# Reading a minibinder interface, mutant by mutant

The target is cytidine deaminase from Tylenchoidea.

Target sequence: MSSTISILTEEEKKLLIEQALNAQLNSYCPYSNFAVGAAILNSDGEIFKGVNVENASYGGTICAERSAICSAISTIGSKKFCPKGLCVTTNLPYPAAPCGICRQVLAEFGDYSILLYSTKTKDLNITSISELLPMGFSKKDIDKHEQMNKE

Starting minibinder: GPNYEGLSPEQRLERLKDRVWSAAIELRVYIARGLSDEAIEEKREDLRYARDRLEDHLIELGYEDLSQFFDFV

Computed backbone of the complex, before any changes:
Amino acid sequence: MSSTISILTEEEKKLLIEQALNAQLNSYCPYSNFAVGAAILNSDGEIFKGVNVENASYGGTICAERSAICSAISTIGSKKFCPKGLCVTTNLPYPAAPCGICRQVLAEFGDYSILLYSTKTKDLNITSISELLPMGFSKKDIDKHEQMNKE
Amino acid sequence: GPNYEGLSPEQRLERLKDRVWSAAIELRVYIARGLSDEAIEEKREDLRYARDRLEDHLIELGYEDLSQFFDFV
């Protein structure tokens, strides 16, 4: 039913928000003027940052969340990457959740805390991967499908 | 009184404290990144506004010593 995820301390939440806000200032968003920052706290205490990087062509844009995952894995490798929390910052007038594609990408690496912060209202919504994607496609679904094909 | 729909006085207090904390972090980031004086001043005004609203609510609740509520990172 419920997943067991690590509880973020107040210091960890503040660090994530601060790092995501700092990253957000580096966003490349000339087409939308919609800057997004992201910060991932790994279970070993390391922080990895990302920003949206837009492209003029359809589908070339990379979201802040995926950018942060790419940075983390390219830096420490997939075996050491065990996220404990993620913060996403935007300037929308509410704490905006990741899009569906980003939720699926984030879910690849487990269930962990997600902090959604609006710089416009200064509101914070704390949620989790399992709350954002309760019936999401996962490696478990792939493994089950492969097992069925062997019969 | 009941001027804030859907929030208890305790819920409003927590929201106001969070807004002061968040405004302080935004200001710290802007200063550290060396943004323009205009941008930094806007964040100082955000913090000042958030502190004023928290202070007003604390006075409304009957607190006499407010210093404990303004110790931020």
């Amino acid at each position: 039913m419920s997943s067991t995820i690590s509880i973020l301390t107040e210091e960890e939440k503040k660090l994530l928000i601060e790092q995501a806000l700092n990253a957000q200032l580096n966003s490349y968003c000339p087409y939308s003027n919609f800057a997004v920052g992201a910060a991932i706290l790994n279970s070993d205490g390391e922080i990895f940052k990302g920003v949206n990087v837009e492209n003029a062509s359809y589908g070339g844009t990379i979201c802040a969340e995926r950018s942060a995952i790419c940075s983390a894995i390219s830096t420490i490798g997939s075996k050491k990457f065990c996220p404990k929390g993620l913060c996403v910052t935007t300037n929308l007038p509410y704490p905006a959740a990741p899009c569906g594609i980003c939720r699926q990408v984030l879910a690849e690496f487990g269930d962990y805390s997600i902090l959604l912060y609006s710089t416009k209202t200064k509101d914070l919504n704390i949620t989790s991967i399992s709350e954002l994607l309760p019936m999401g496609f996962s490696k478990k679904d792939i493994d089950k499908h492969e097992q069925m094909n062997k019969e | 009184g009941p001027n804030y729909e859907g929030l208890s006085p305790e819920q409003r207090l927590e929201r106001l404290k969070d807004r002061v904390w968040s405004a302080a972090i935004e200001l710290r980031v802007y200063i550290a990144r060396g943004l323009s004086d205009e941008a930094i001043e806007e964040k100082r005004e955000d913090l000042r506004y958030a502190r004023d609203r928290l202070e007003d609510h604390l006075i409304e609740l009957g607190y006499e010593d407010l210093s404990q509520f303004f110790d931020f990172v």

Every structure and binding outcome here comes from computation rather than experiment.

## 1. W21F, R33K and K43N

I'm tempted to drop the mutant with W21F, R33K and K43N. Would that mean missing a better predicted binder? Yes, keep it: predicted binding improves, and it becomes the incumbent.

On the binder's first helix, F21 keeps tryptophan's packing against target K14 and I17 and adds K13. K33 gives up arginine's hydrogen bonds to target N22 and N26 but still rests on L25. On the second helix, N43 replaces a positive charge near target K122 with a hydrogen bond to it. Relieving that repulsion plausibly helps, though the three mutations cannot be judged separately.

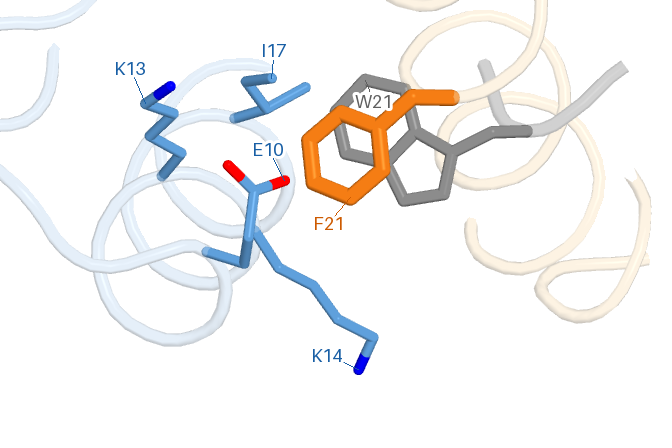
W21F beside target K13, K14 and I17, with the old side chain gray, the new one orange and target residues blue. The close-ups each come from a single predicted structure, whose polar contacts are dashed; only those that persist from model to model count as bonds in the text.

## 2. Y4F, S22N and A23G

Do Y4F, S22N and A23G make the binder stickier in the model? No, far less sticky.

Without its hydroxyl, binder loop residue 4 loses its hydrogen bond to target D123. N22 gains hydrogen bonds but stops packing against target L124, while G23 only grazes K122. Binder F21 also loses contact with target K14 and I17. A larger polar side chain beside a flexible glycine may unseat the helix.

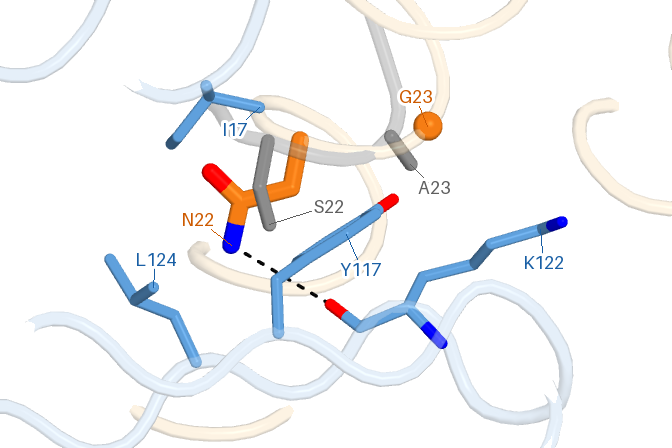
S22N and A23G near target Y117, K122 and L124.

## 3. D18V and E26P

Do D18V and E26P sacrifice predicted binding strength? Yes, a great deal.

Both lie in the binder's first helix. V18 loses aspartate's contact with target L124. P26 still touches target L21, Y117 and K122, but the hydrogen bond to Y117 and salt bridge to K122 are gone. Proline also disrupts helical hydrogen bonding, making it the likelier culprit, though neither mutation is tested alone.

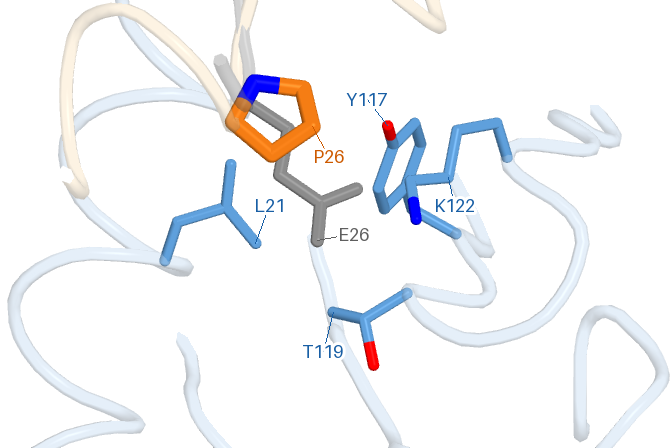
E26P among target L21, Y117, T119 and K122.

## 4. N43W

Could you tell me whether N43W loses or gains predicted affinity relative to the incumbent? It loses heavily.

Binder N43 hydrogen-bonds to target K122, whereas the tryptophan mutant cannot be placed on the target with confidence. Its bulky ring cannot accept that bond as an amide does and may crowd the site, but there are no reliable contacts to confirm this.

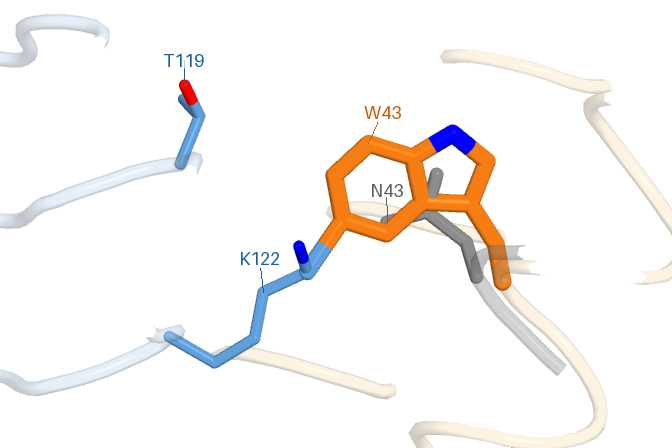
N43W near target T119 and K122.

## 5. K33Y, L35N and N43D

Would K33Y, L35N and N43D be a gain or a loss for predicted binding? A large loss.

In the incumbent, K33 and the nearby loop residue L35 cover target L25, while N43 bonds to target K122. The mutant has no dependable binding arrangement. Aspartate might be expected to suit a lysine partner, so lost hydrophobic cover over L25 is a reasonable suspect, but an unproven one.

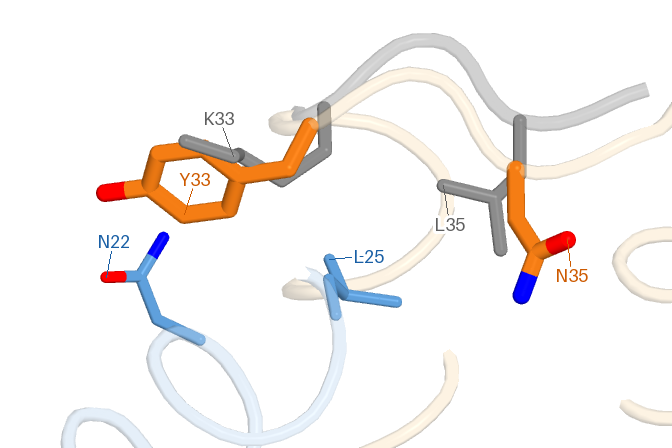
K33Y and L35N near target N22 and L25.

## 6. I25D and V29S

If I drop the mutant with I25D and V29S, do I miss a better predicted binder? No, drop it: predicted binding declines sharply.

Binder I25 and V29 lie a helical turn apart and together press against target K14, I17, E18 and L21. With both made polar, the model finds no convincing placement. This stretch probably needs nonpolar side chains, and D25 could also repel target E18.

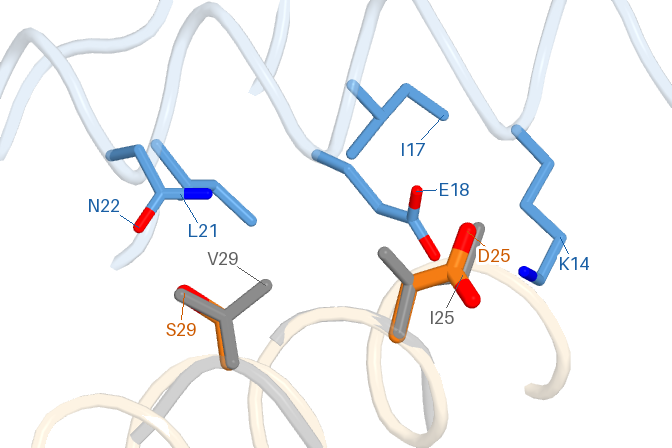
I25D and V29S, laid onto the earlier design's pose, near target K14, I17, E18 and L21.

## 7. L35M and N43A

Do L35M and N43A make the modelled binder stickier? No, much less sticky.

M35 packs against target L25 as leucine does. A43, however, cannot hydrogen-bond to target K122 and makes no lasting contact, and binder A23 loses its packing on that same lysine. The contacts point to a loosened hold on K122, although methionine may contribute.

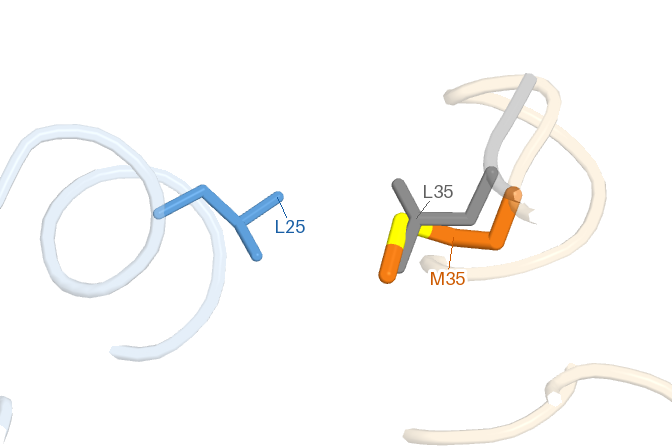
L35M beside target L25.

## 8. S22A and I25V

Do S22A and I25V give up predicted binding strength? No, strength improves, and this mutant is the new incumbent.

The partners stay the same: target Y117 and L124 for A22, and target K14, I17 and E18 for V25. Elsewhere, binder R15 gains a salt bridge to target D123. Alanine favors helices and needs no polar partner, and the trimmed side chains may let the helix settle more snugly. Their separate contributions are unknown.

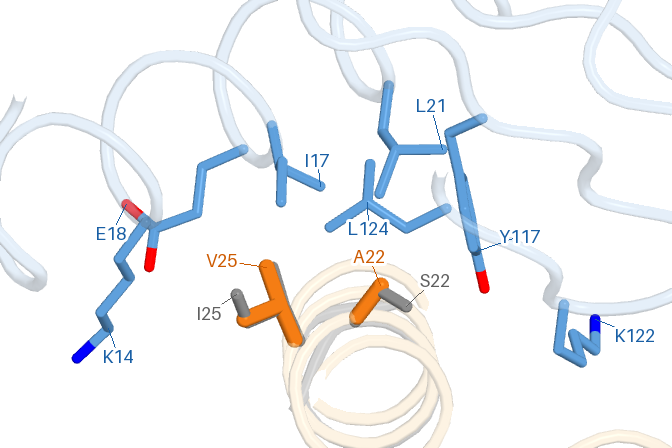
S22A and I25V facing target I17, E18, Y117 and L124.

## 9. E26Q

I'd be thankful to know: does E26Q lose or gain predicted affinity? Neither, and the incumbent stays.

Glutamine preserves glutamate's packing against target L21, Y117, T119 and K122, along with the hydrogen bond to Y117. It trades the K122 salt bridge for a hydrogen bond to the target backbone at T119. Shape and hydrogen bonding seem to matter more here than charge.

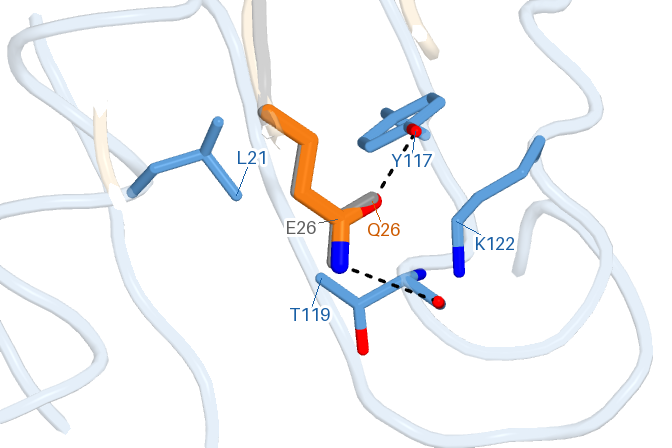
E26Q among target L21, Y117, T119 and K122.

## 10. F21W, A22I and V25I

Would F21W, A22I and V25I be a predicted gain or loss for binding? A large loss.

All three enlarge the binding face of the first helix. W21 keeps its partners, I22 reaches target I17, and I25 loses it. Binder Y4 and R15 lose their polar links to target D123 and L124, and binder D18 now sits near the like-charged target E10. Extra bulk seems to shift the helix. Earlier incumbents accommodate W21 and I25, which casts suspicion on I22 or the combination.

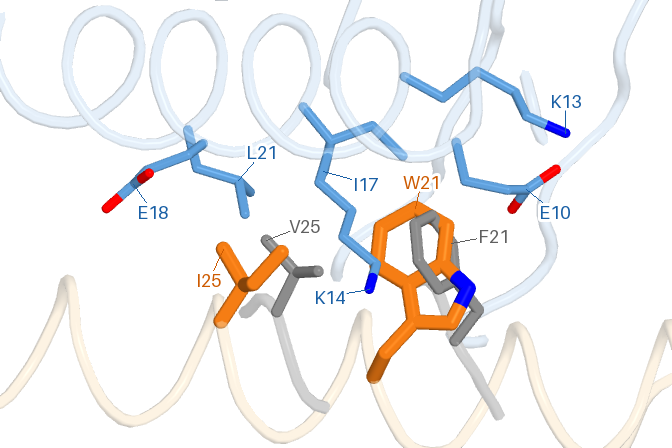
F21W and V25I near target K13, K14, I17 and E18.

## 11. P2Y, Y4F and V29T

I'm inclined to drop the mutant with P2Y, Y4F and V29T. Would I miss a better predicted binder? No, it is expected to bind about the same, so the incumbent stands.

In the binder's opening loop, Y2 extends proline's contact with target D123 to Y94, P95 and N125, while F4 loses its hydrogen bond to D123. T29 keeps target L21 but not E18, and binder R19 takes over the D123 salt bridge from R15. Gains and losses may cancel. Either way, the Y4 hydroxyl looks dispensable in this setting.

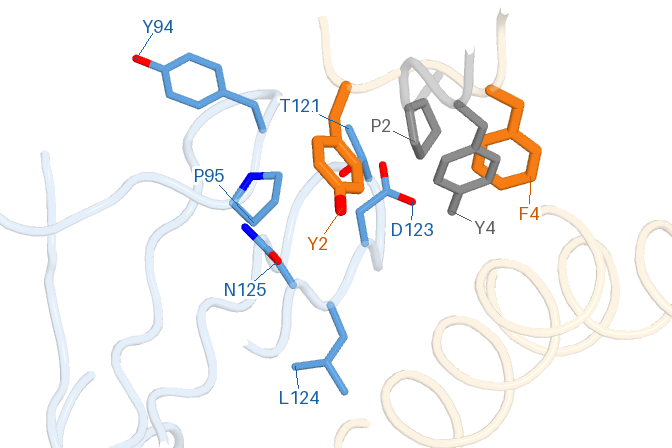
P2Y and Y4F near target Y94, P95, D123 and N125.

## 12. R15M and L35H

Are R15M and L35H predicted to make the binder stickier? No, far less sticky.

M15, on the first helix, loses arginine's salt bridge to target D123 and its hydrogen bond to the L124 backbone. The more polar H35 hardly reaches target L25. Binder R19 picks up the salt bridge, so the weakened L25 packing may matter, but the two effects are not separated.

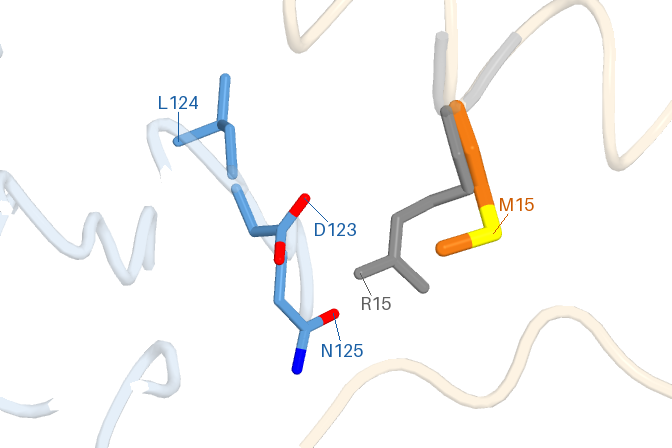
R15M near target D123, L124 and N125.

## 13. N3F

Does N3F sacrifice predicted binding strength? No, strength improves, and the mutant becomes the incumbent.

Binder N3, in the opening loop, has no consistent partner. Phenylalanine lies against target P95, D123, L124 and N125, and binder Y4 gains packing on D123. Binder P2 and R15 give up their contacts there as R19 takes the salt bridge. This lone mutation earns the credit, probably because its ring buries previously underused surface.

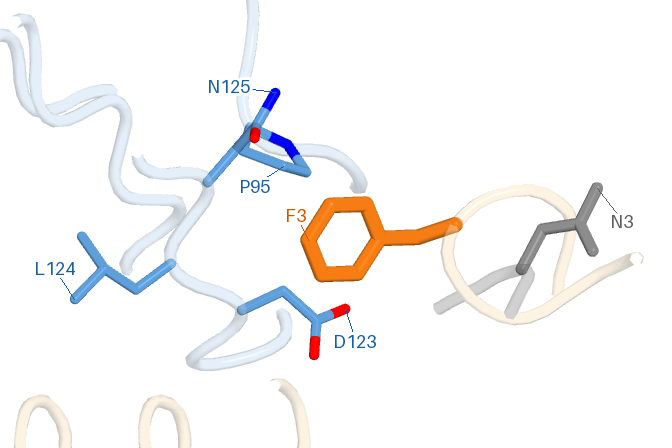
N3F against target P95, D123, L124 and N125.

## 14. F21W, A22I and V25I with F3 in place

Could you tell me whether F21W, A22I and V25I lose or gain predicted affinity on the new incumbent? They lose a great deal again.

As before, I22 reaches target I17 while I25 loses it, and binder D18 approaches target E10. Binder Y4 lets go of target D123, and A23 of target K122. The added loop packing apparently cannot compensate for an overfilled helix face.

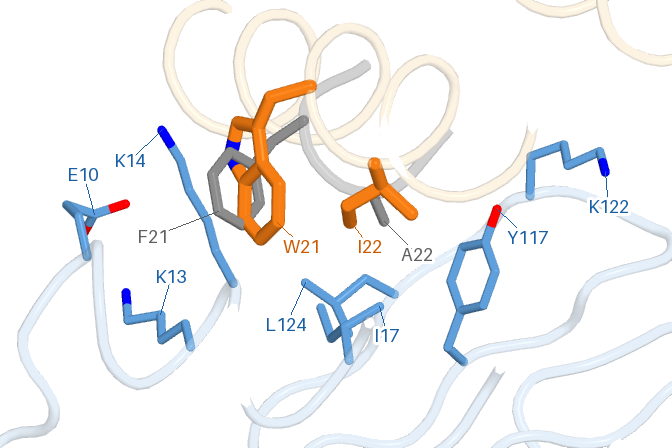
F21W and A22I near target K14, I17, Y117 and L124.

## 15. R15Y, R19M and L35Y

Would R15Y, R19M and L35Y be a gain or a loss for modelled binding? A large loss.

Y15 gains a hydrogen bond to target D123, and Y35 still packs on target L25. M19 retains contact with target K122 but loses the D123 salt bridge and a hydrogen bond to the T121 backbone. Binder F3 and Y4 also lose their hold on D123. Removing both arginines may unsettle this whole corner.

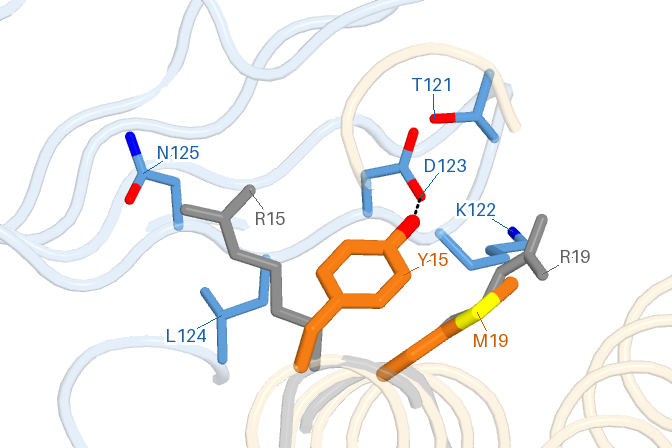
R15Y and R19M near target T121, K122, D123 and L124.

## 16. R19E

I'm tempted to drop R19E. Would that mean missing a better predicted binder? No, drop it: predicted binding falls steeply.

The salt bridge to target D123 gives way to neighboring negative charges. E19 does hydrogen-bond to the backbone of target L124, but binder F3 and A22 both lose their packing on that leucine. This single mutation isolates position 19 and suggests that its positive charge matters.

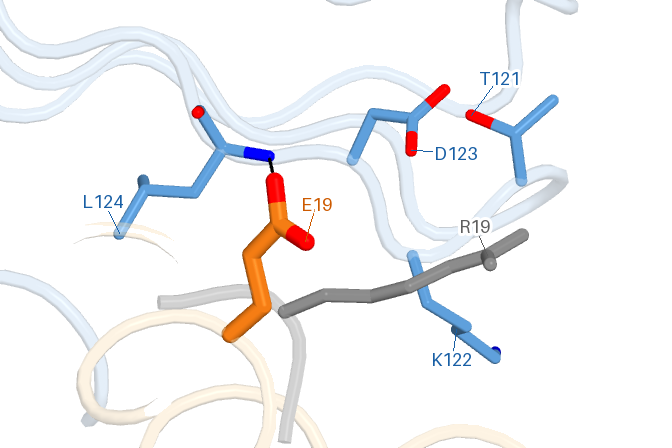
R19E near target T121, K122, D123 and L124.

## 17. R28K

Does R28K make the binder stickier in the model? No, about equally sticky, and the incumbent is retained.

Both arginine and lysine at this first-helix position put a positive charge near target K14. The swap leaves that mismatch in place, which probably explains the unchanged prediction.

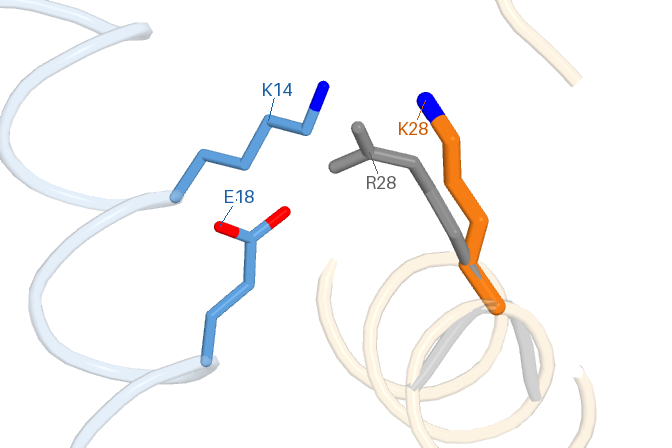
R28K near target K14 and E18.

## 18. D18Y

Does D18Y cost predicted binding strength? No, strength is preserved, though not improved, so the incumbent remains.

Tyrosine keeps the contact with target L124, adds packing on E10, K13 and I126, and hydrogen-bonds to E10 and K13. Binder R19 meanwhile loses its bond to the target T121 backbone. The contacts do not explain why so much new packing brings no benefit.

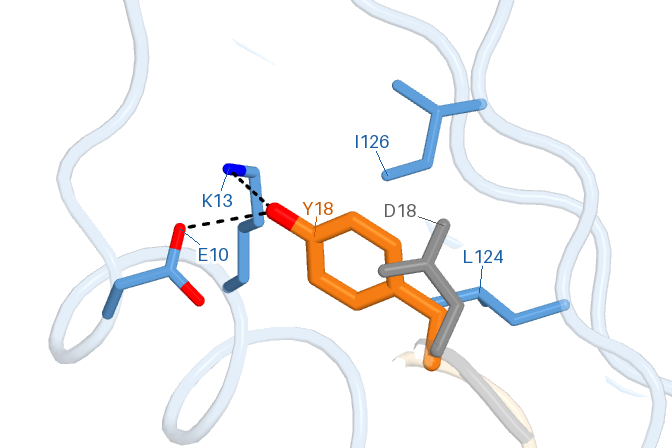
D18Y among target E10, K13, L124 and I126.

## The resulting design

The best design is mutant 13, which carries N3F, W21F, S22A, I25V, R33K and K43N. It is predicted to bind far better than the start, through a confidently modelled interface.

Final sequence: GPFYEGLSPEQRLERLKDRVFAAAVELRVYIAKGLSDEAIEENREDLRYARDRLEDHLIELGYEDLSQFFDFV

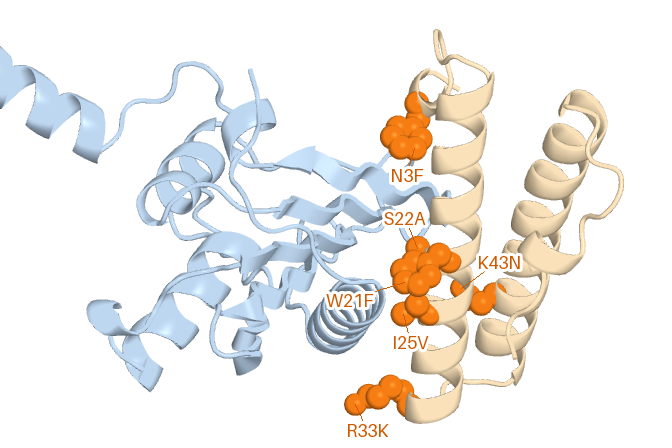
The final complex, with the target pale blue, the binder pale orange and side chains that differ from the start as orange spheres.

## What the target favors

The predictions favor a compact, nonpolar helix face. Binder F21, V25 and V29 lie along the target helix from K13 to L21, while the small A22 and A23 fit against target Y117, L124 and K122. An aromatic ring at binder position 3 covers the patch around target P95 and L124, and K33 and L35 cover target L25.

Polar partners complete the modelled interface: a positive side chain at binder position 19 for target D123, glutamate or glutamine at 26 for target Y117, and asparagine at 43 for target K122, which also pairs with binder D46.

The predictions argue most directly against a negative charge at binder position 19 and tryptophan at 43. With less certainty, since these changes come in groups, they also disfavor enlarging 21, 22 and 25 together, making both 25 and 29 polar, replacing L35, and putting glycine or proline into the binding helix.